Researcher: The target is a DNA-binding MarR family transcriptional regulator from Cellulomonas: MADRITVTLHELVALLDAYADDVLRAEHAITFGDYRYLATLAELDRPDITELARCLMLTKAAVSKHLPSLEARGWVERSADPAHGRRVVVGLTPAGVRVVDEAGGRLDADFAATFTGGHPPLDLDALHAGLRTAVVRVQEKLGGPPPR

The starting binder is a nanobody: DVQLVESGGGLVQAGGSLRVSCAASGRTSSIHFMGWFRQAPGKEREFVAAINWSDGSTYYADSVKGRFTISRDSAKNTVYLQMNSLKPEDTAVYYCAAAVVNLRRRVHEGELYLYWGQGTQVTVSS

This is the structural model for those sequences.
Amino acid sequence: MADRITVTLHELVALLDAYADDVLRAEHAITFGDYRYLATLAELDRPDITELARCLMLTKAAVSKHLPSLEARGWVERSADPAHGRRVVVGLTPAGVRVVDEAGGRLDADFAATFTGGHPPLDLDALHAGLRTAVVRVQEKLGGPPPR
Amino acid sequence: DVQLVESGGGLVQAGGSLRVSCAASGRTSSIHFMGWFRQAPGKEREFVAAINWSDGSTYYADSVKGRFTISRDSAKNTVYLQMNSLKPEDTAVYYCAAAVVNLRRRVHEGELYLYWGQGTQVTVSS
Repeated sequence: MADRITVTLHELVALLDAYADDVLRAEHAITFGDYRYLATLAELDRPDITELARCLMLTKAAVSKHLPSLEARGWVERSADPAHGRRVVVGLTPAGVRVVDEAGGRLDADFAATFTGGHPPLDLDALHAGLRTAVVRVQEKLGGPPPR
Repeated sequence: DVQLVESGGGLVQAGGSLRVSCAASGRTSSIHFMGWFRQAPGKEREFVAAINWSDGSTYYADSVKGRFTISRDSAKNTVYLQMNSLKPEDTAVYYCAAAVVNLRRRVHEGELYLYWGQGTQVTVSS
């Protein structure tokens, strides 16, 4: 019996991240770390740096330090939102959108095949539901809003 | 890949109505937004309408607001554009487009839509 489920979860995340990093570097010239920024931006409505940092679970300083490299690659842009005053927001460029679409699709297919192709195959719906429940419960314990 | 096929274009008299539709196939689970753009001869392609695939929120260009309605049938992966009170200046090729990112305030930015249909001609005679 695995009485250390958090140890197993950490190992799984590390393995998934390492594999994703290898594929992304080889096929899309992007690190997994950079991909996390782009994938998060794909789901948000042009966040400011505070919201982006919160969603990535990073400090504002770390995000601010990282953004220039993503801008230099042509994947993100910073802009003022004239419809909402002087707030500076971060968005994907068309090139960044293409990276998210191609890389995300590639990774999703690989992980789905890996989880369902073994013996016995994993029930991805049940696994996802259980993990989503756990995320909500931990977020509530930490005083944060539930995930969307 | 996502593939988009428009249908329903044609010739209609000013003041009339027409409905165009766009069926999506392929990797449709990646779609966040679907929309319509149009291009008249000699003009740049312009935004017409978009719909958020998950929550059904709709967005319209000012030139069509109140006359055009975008809607969806998620079971058929199909988006519709109902065009009422048509004017000669609505004459254009109408393109269906799909985006795989959350656009909201950027729905008018055609470059963010990665997938495009071949277009369907709508002609409004005076």

Where do they meet?

Modeller: The site spans the target's Ala42 to Arg46, Glu77, Gly91 to Thr93, and a helix face bearing Pro94, Val97, Arg98, Asp101 and Gly105. The nanobody reaches it mainly through CDR3, helped by CDR1. Numbering runs sequentially along each chain, not by an antibody scheme. Every structure and binding outcome here is computed, with nothing measured.

Researcher: What does glycine in place of the binder's Asp55 do?

Modeller: The mutant is predicted to bind worse. Neither residue at this CDR2 position keeps a contact with the target, so the contacts don't explain it. The starting design remains the running best.

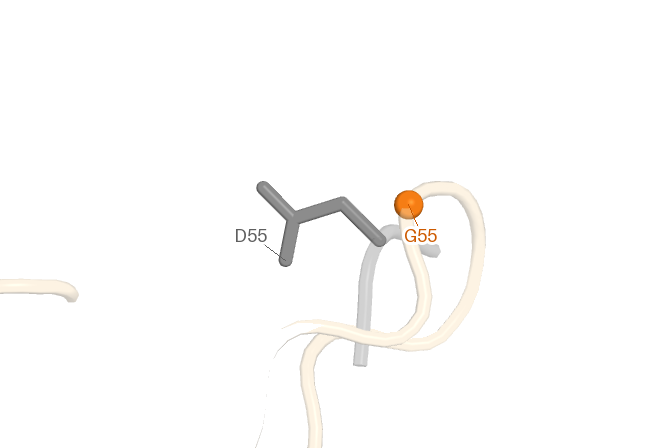
Glycine in place of Asp55, with the old side chain gray and the new residue orange; target residues, blue in close-ups, are too distant to appear. The close-ups each come from a single predicted structure, whose polar contacts are dashed; the discussion ignores those that don't recur across predictions.

Researcher: And isoleucine in place of Asn102, with asparagine in place of Arg105, in CDR3?

Modeller: This is expected to be a far weaker binder and is dropped. Asn102 hydrogen-bonds to the backbone of target Ala42 and Glu43, and Arg105 forms a salt bridge with target Asp45. The mutant cannot be placed reliably, so its contacts are unknown.

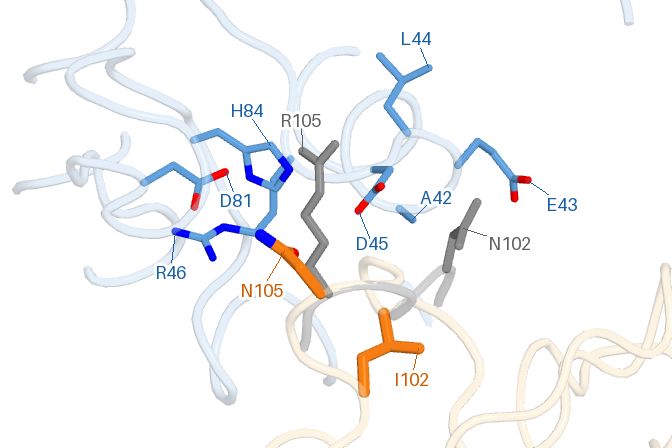
Isoleucine in place of Asn102 and asparagine in place of Arg105, overlaid on the earlier pose beside target Ala42 to Arg46.

Researcher: What about histidine in place of Arg105 alone?

Modeller: It is predicted to bind better and becomes the running best. The salt bridge to target Asp45 gives way to a hydrogen bond from the histidine's backbone, and binder Asn102 now rests against that aspartate. The shorter side chain may let the loop settle around it.

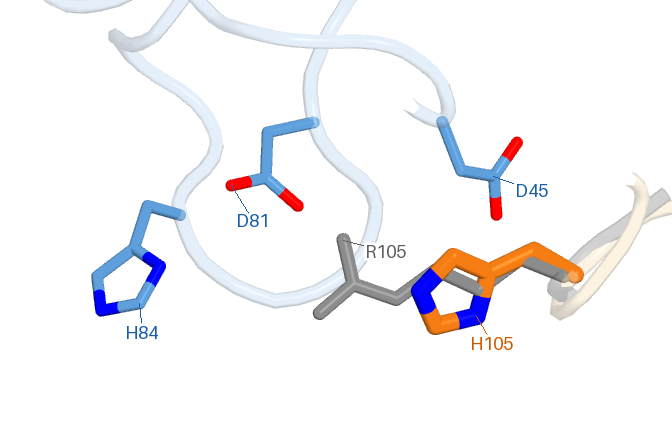
Histidine in place of Arg105, with target Asp45, Asp81 and His84.

Researcher: Then lysine in place of His32, tyrosine in place of Asn102 and glycine in place of Arg104?

Modeller: A stronger binder is expected, and all three carry forward. In CDR1, Lys32 turns a hydrogen bond with target Glu43 into a salt bridge. Tyr102 keeps the backbone bond to target Ala42 and lies against Glu43 and Asp45, though the bond to Glu43's backbone goes. Gly104 gives up most of arginine's contact with Asp45. Charge pairing and a broad ring could both help, but their shares cannot be separated.

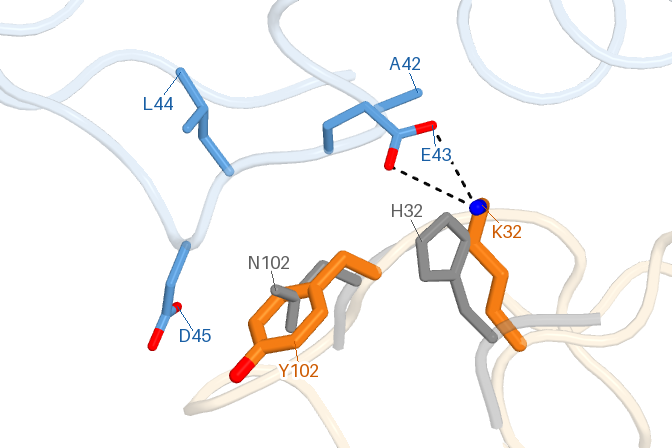
Tyrosine in place of Asn102 and lysine in place of His32, with target Ala42 to Asp45.

Researcher: How about tyrosine in place of Gly104 and asparagine in place of Glu111?

Modeller: That pair is predicted to bind worse, so neither stays. Tyr104 gains a backbone hydrogen bond to target Asp45, but binder Tyr102 loses its packing there, His105 its hydrogen bond, and Lys32 its salt bridge to target Glu43. Asn111 only grazes target Pro94, where glutamate sits snugly. The losses seem to outweigh the gain.

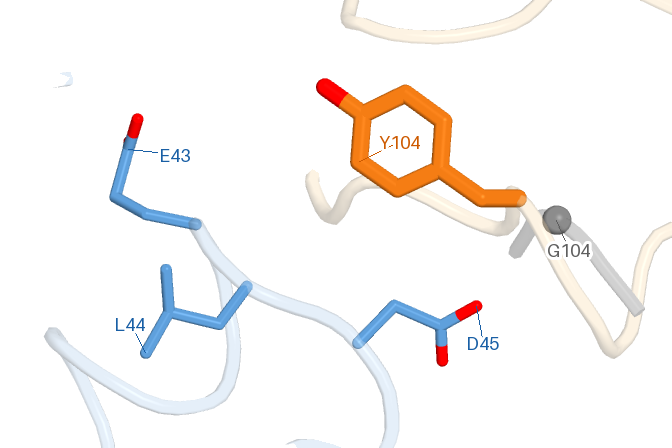
Tyrosine in place of Gly104, with target Glu43, Leu44 and Asp45.

Researcher: And just asparagine in place of Gly104?

Modeller: It is expected to be a weaker binder, so glycine stays. Asn104 settles against target Asp45 while binder Tyr102 loses that contact, suggesting that a side chain here competes with the ring.

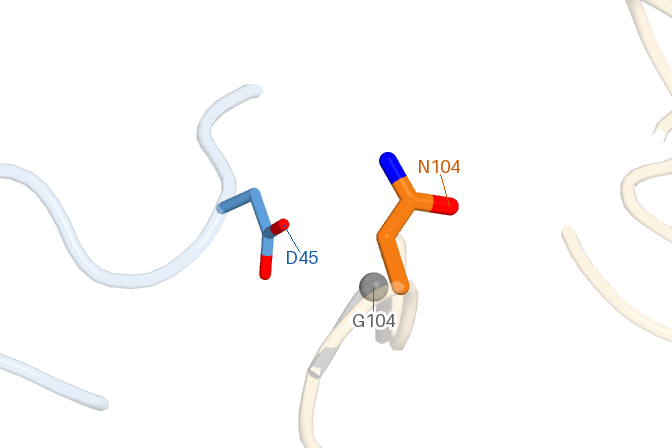
Asparagine in place of Gly104, with target Asp45.

Researcher: What of threonine in place of the binder's Val100, with aspartate in place of Glu111?

Modeller: This mutant is predicted to bind better and is the new running best. Valine merely leans on target Asp101, whereas the similarly sized threonine has a hydroxyl and hydrogen-bonds to it. Asp111 touches target Pro94 as glutamate does. The new bond is the likelier cause, though the mutations come together.

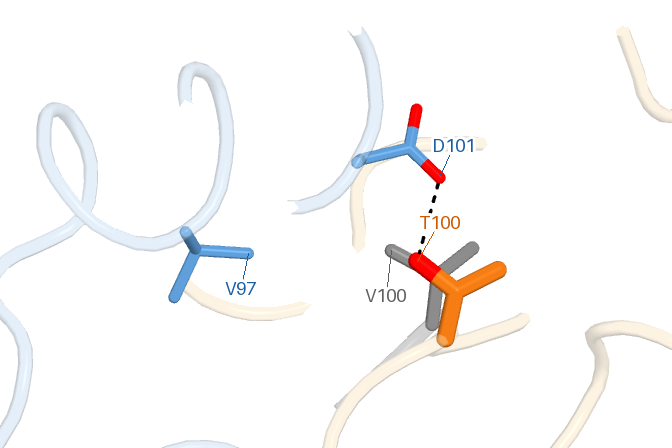
Threonine in place of Val100, with target Val97 and Asp101.

Researcher: Phenylalanine in place of Leu114?

Modeller: The prediction is a weaker binder, and leucine is kept. Leucine fits against target Val97 and Asp101. The ring keeps Asp101 but trades Val97 for target Arg98 and Glu102, charged neighbours that probably suit a hydrophobic group less.

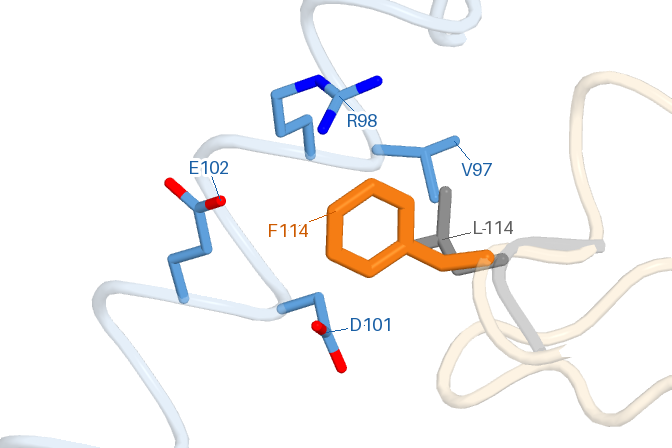
Phenylalanine in place of Leu114, with target Val97, Arg98, Asp101 and Glu102.

Researcher: Tryptophan in place of Leu103, isoleucine in place of Leu112 and methionine in place of Leu114?

Modeller: The mutant is predicted to bind far worse and is set aside. In the running best, Leu103 skims target Asp45, Leu112 covers target Pro94, and Leu114 meets target Val97 and Asp101. No dependable arrangement emerges for the mutant, and no single mutation can be blamed.

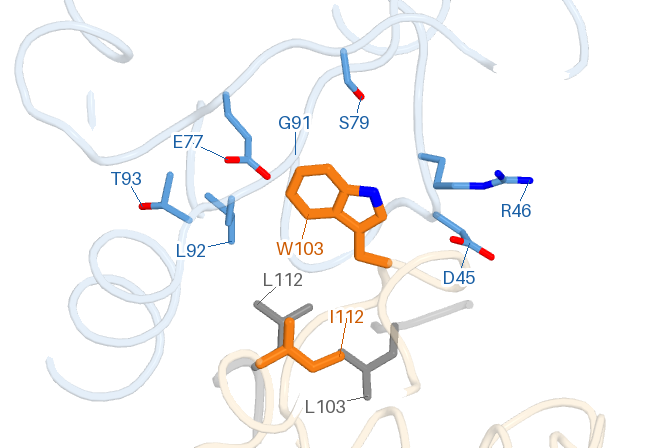
Tryptophan in place of Leu103 and isoleucine in place of Leu112, with target Asp45, Arg46, Glu77 and Gly91 to Thr93.

Researcher: What happens with isoleucine in place of Thr100?

Modeller: It is expected to be a weaker binder, so threonine remains. Isoleucine touches target Asp101, but its side chain cannot hydrogen-bond, which supports a role for the hydroxyl. Binder Arg106 also loses its close approach to the like charge of target Arg46, apparently too little relief to compensate.

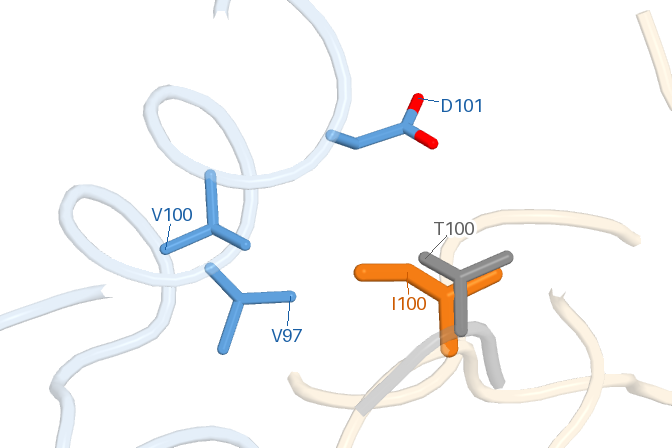
Isoleucine in place of Thr100, with the target's Val97, Val100 and Asp101.

Researcher: Serine in place of Lys32, phenylalanine in place of Tyr102 and valine in place of Asp111?

Modeller: Far worse binding is predicted, and the running best stands. The mutations remove the charge that pairs with target Glu43, the tyrosine's hydroxyl, and the acidic group beside target Pro94. With the mutant's placement uncertain, the contacts cannot say which matters.

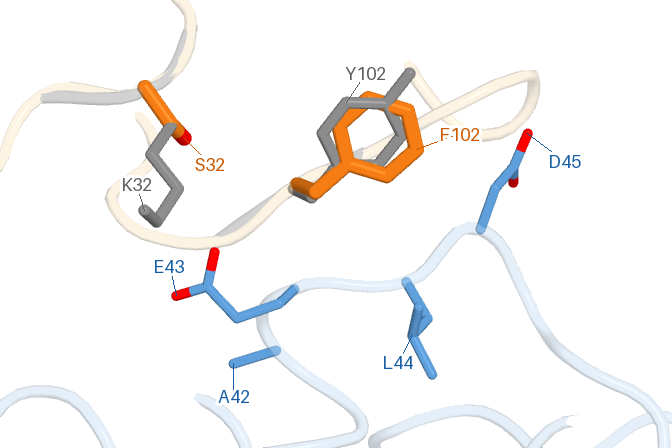
Phenylalanine in place of Tyr102 and serine in place of Lys32, overlaid on the earlier pose beside target Ala42 to Asp45.

Researcher: And leucine in place of Tyr102?

Modeller: That is predicted to bind worse, so tyrosine is retained. Leucine preserves the backbone bond to target Ala42 and the packing against Leu44 and Asp45, but misses Glu43. The ring's wider reach probably suits this stretch.

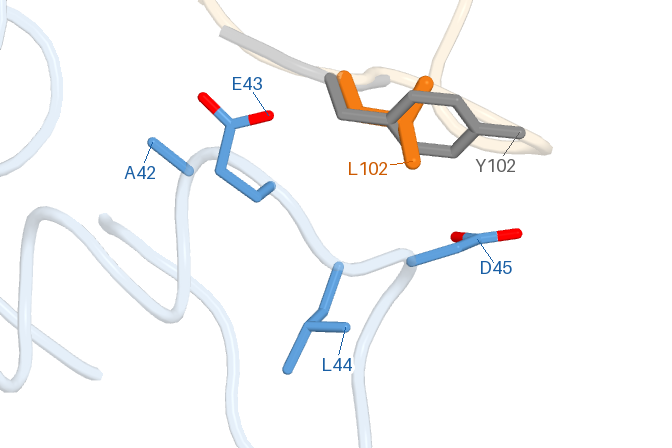
Leucine in place of Tyr102, with target Ala42 to Asp45.

Researcher: Lysine in place of Gly104, with valine in place of Leu112?

Modeller: A far weaker binder is expected, and both are discarded. Lys104 lies against target Asp45 without forming a salt bridge. Val112 contacts target Val97 instead of Pro94, and binder Arg106 loses its salt bridge to target Glu77. Either mutation might be shifting the loop.

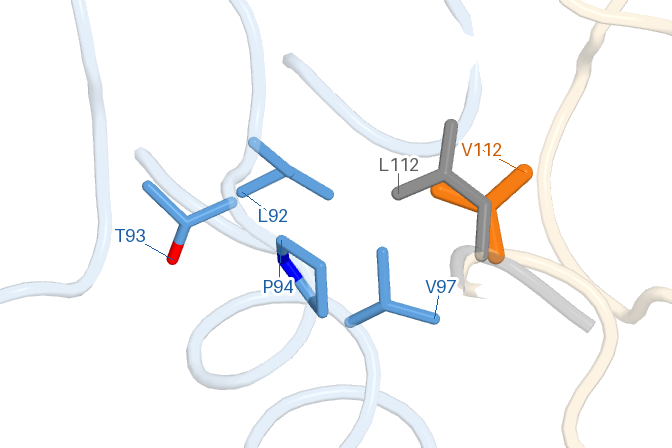
Valine in place of Leu112, with target Leu92, Thr93, Pro94 and Val97.

Researcher: Alanine in place of Tyr102, with arginine in place of Leu103?

Modeller: This mutant is predicted to bind far worse and is not kept. Ala102 holds the backbone bond to target Ala42 and still meets Asp45, but leaves Glu43 and Leu44. Arg103, like leucine, hardly reaches target Asp45. Binder Gly104 gains a backbone hydrogen bond to that aspartate while His105 loses a bond to it. Removing the ring plausibly contributes.

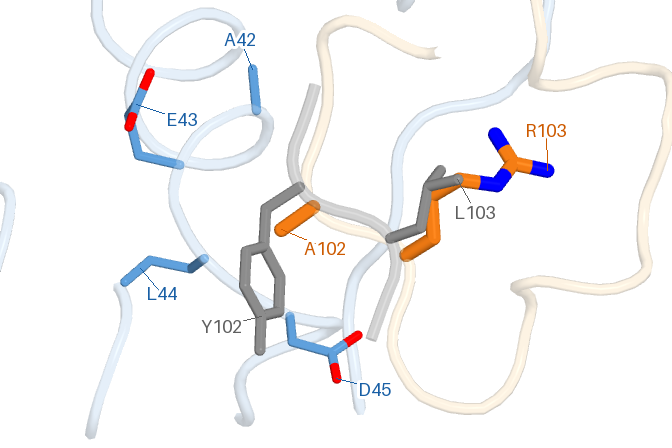
Alanine in place of Tyr102 and arginine in place of Leu103, with target Ala42 to Asp45.

Researcher: Isoleucine in place of both Leu103 and Leu112?

Modeller: It is expected to be a weaker binder, so the leucines stay. Position 103 still only brushes target Asp45, while Ile112 moves from target Pro94 to Val97, as valine does. Branching next to the backbone may fit poorly here, though neither mutant isolates it.

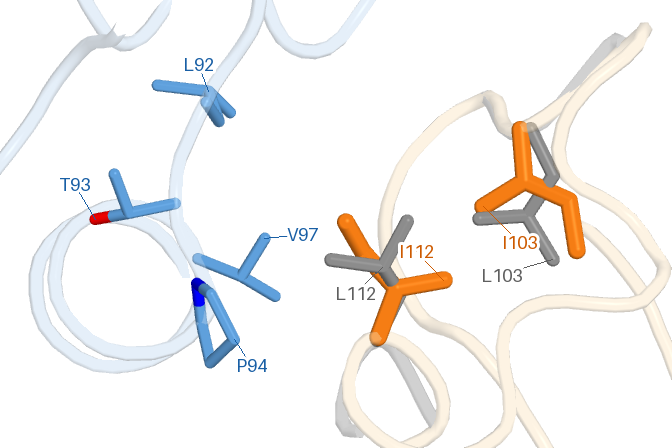
Isoleucine in place of Leu112 and Leu103, with target Leu92, Thr93, Pro94 and Val97.

Researcher: Which design is best overall?

Modeller: The one carrying Lys32, Thr100, Tyr102, Gly104, His105 and Asp111. It is predicted to bind far better than the start, with a confidently modelled interface. Its sequence is: DVQLVESGGGLVQAGGSLRVSCAASGRTSSIKFMGWFRQAPGKEREFVAAINWSDGSTYYADSVKGRFTISRDSAKNTVYLQMNSLKPEDTAVYYCAAATVYLGHRVHEGDLYLYWGQGTQVTVSS

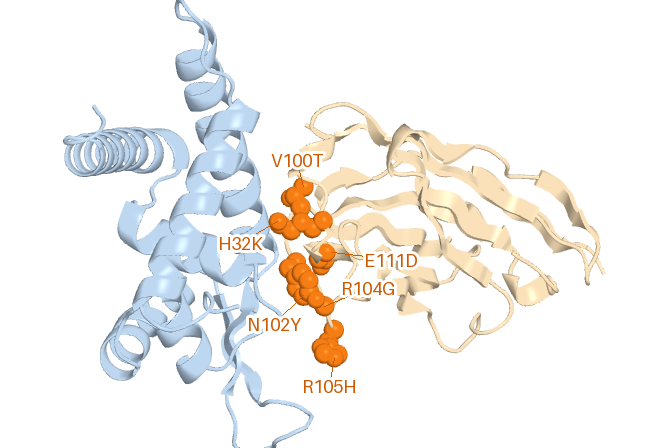
The final complex, with the target pale blue, the binder pale orange and the side chains that differ from the start as orange spheres.

Researcher: So what does this target want from a binder?

Modeller: The predictions favor well-placed partners for its acidic residues: Lys32 for target Glu43, Arg106 for target Glu77, and Arg27 with the hydroxyls of Thr100 and Tyr115 for target Asp101. Arg27, Arg106 and Tyr115 are never varied, so their roles rest on contacts alone. Positive charge is not always preferred, since histidine outdoes arginine at binder position 105, beside target Asp45.

For packing, they favor tyrosine at binder position 102 across target Glu43 to Asp45, with glycine at 104 leaving it room, and leucines at 112 and 114 against target Pro94 and Val97, alongside the binder's unchanged Val101. They argue against a purely hydrophobic side chain at 100, a smaller one at 102, added bulk at 104, phenylalanine at 114 and, more tentatively, valine or isoleucine at 112.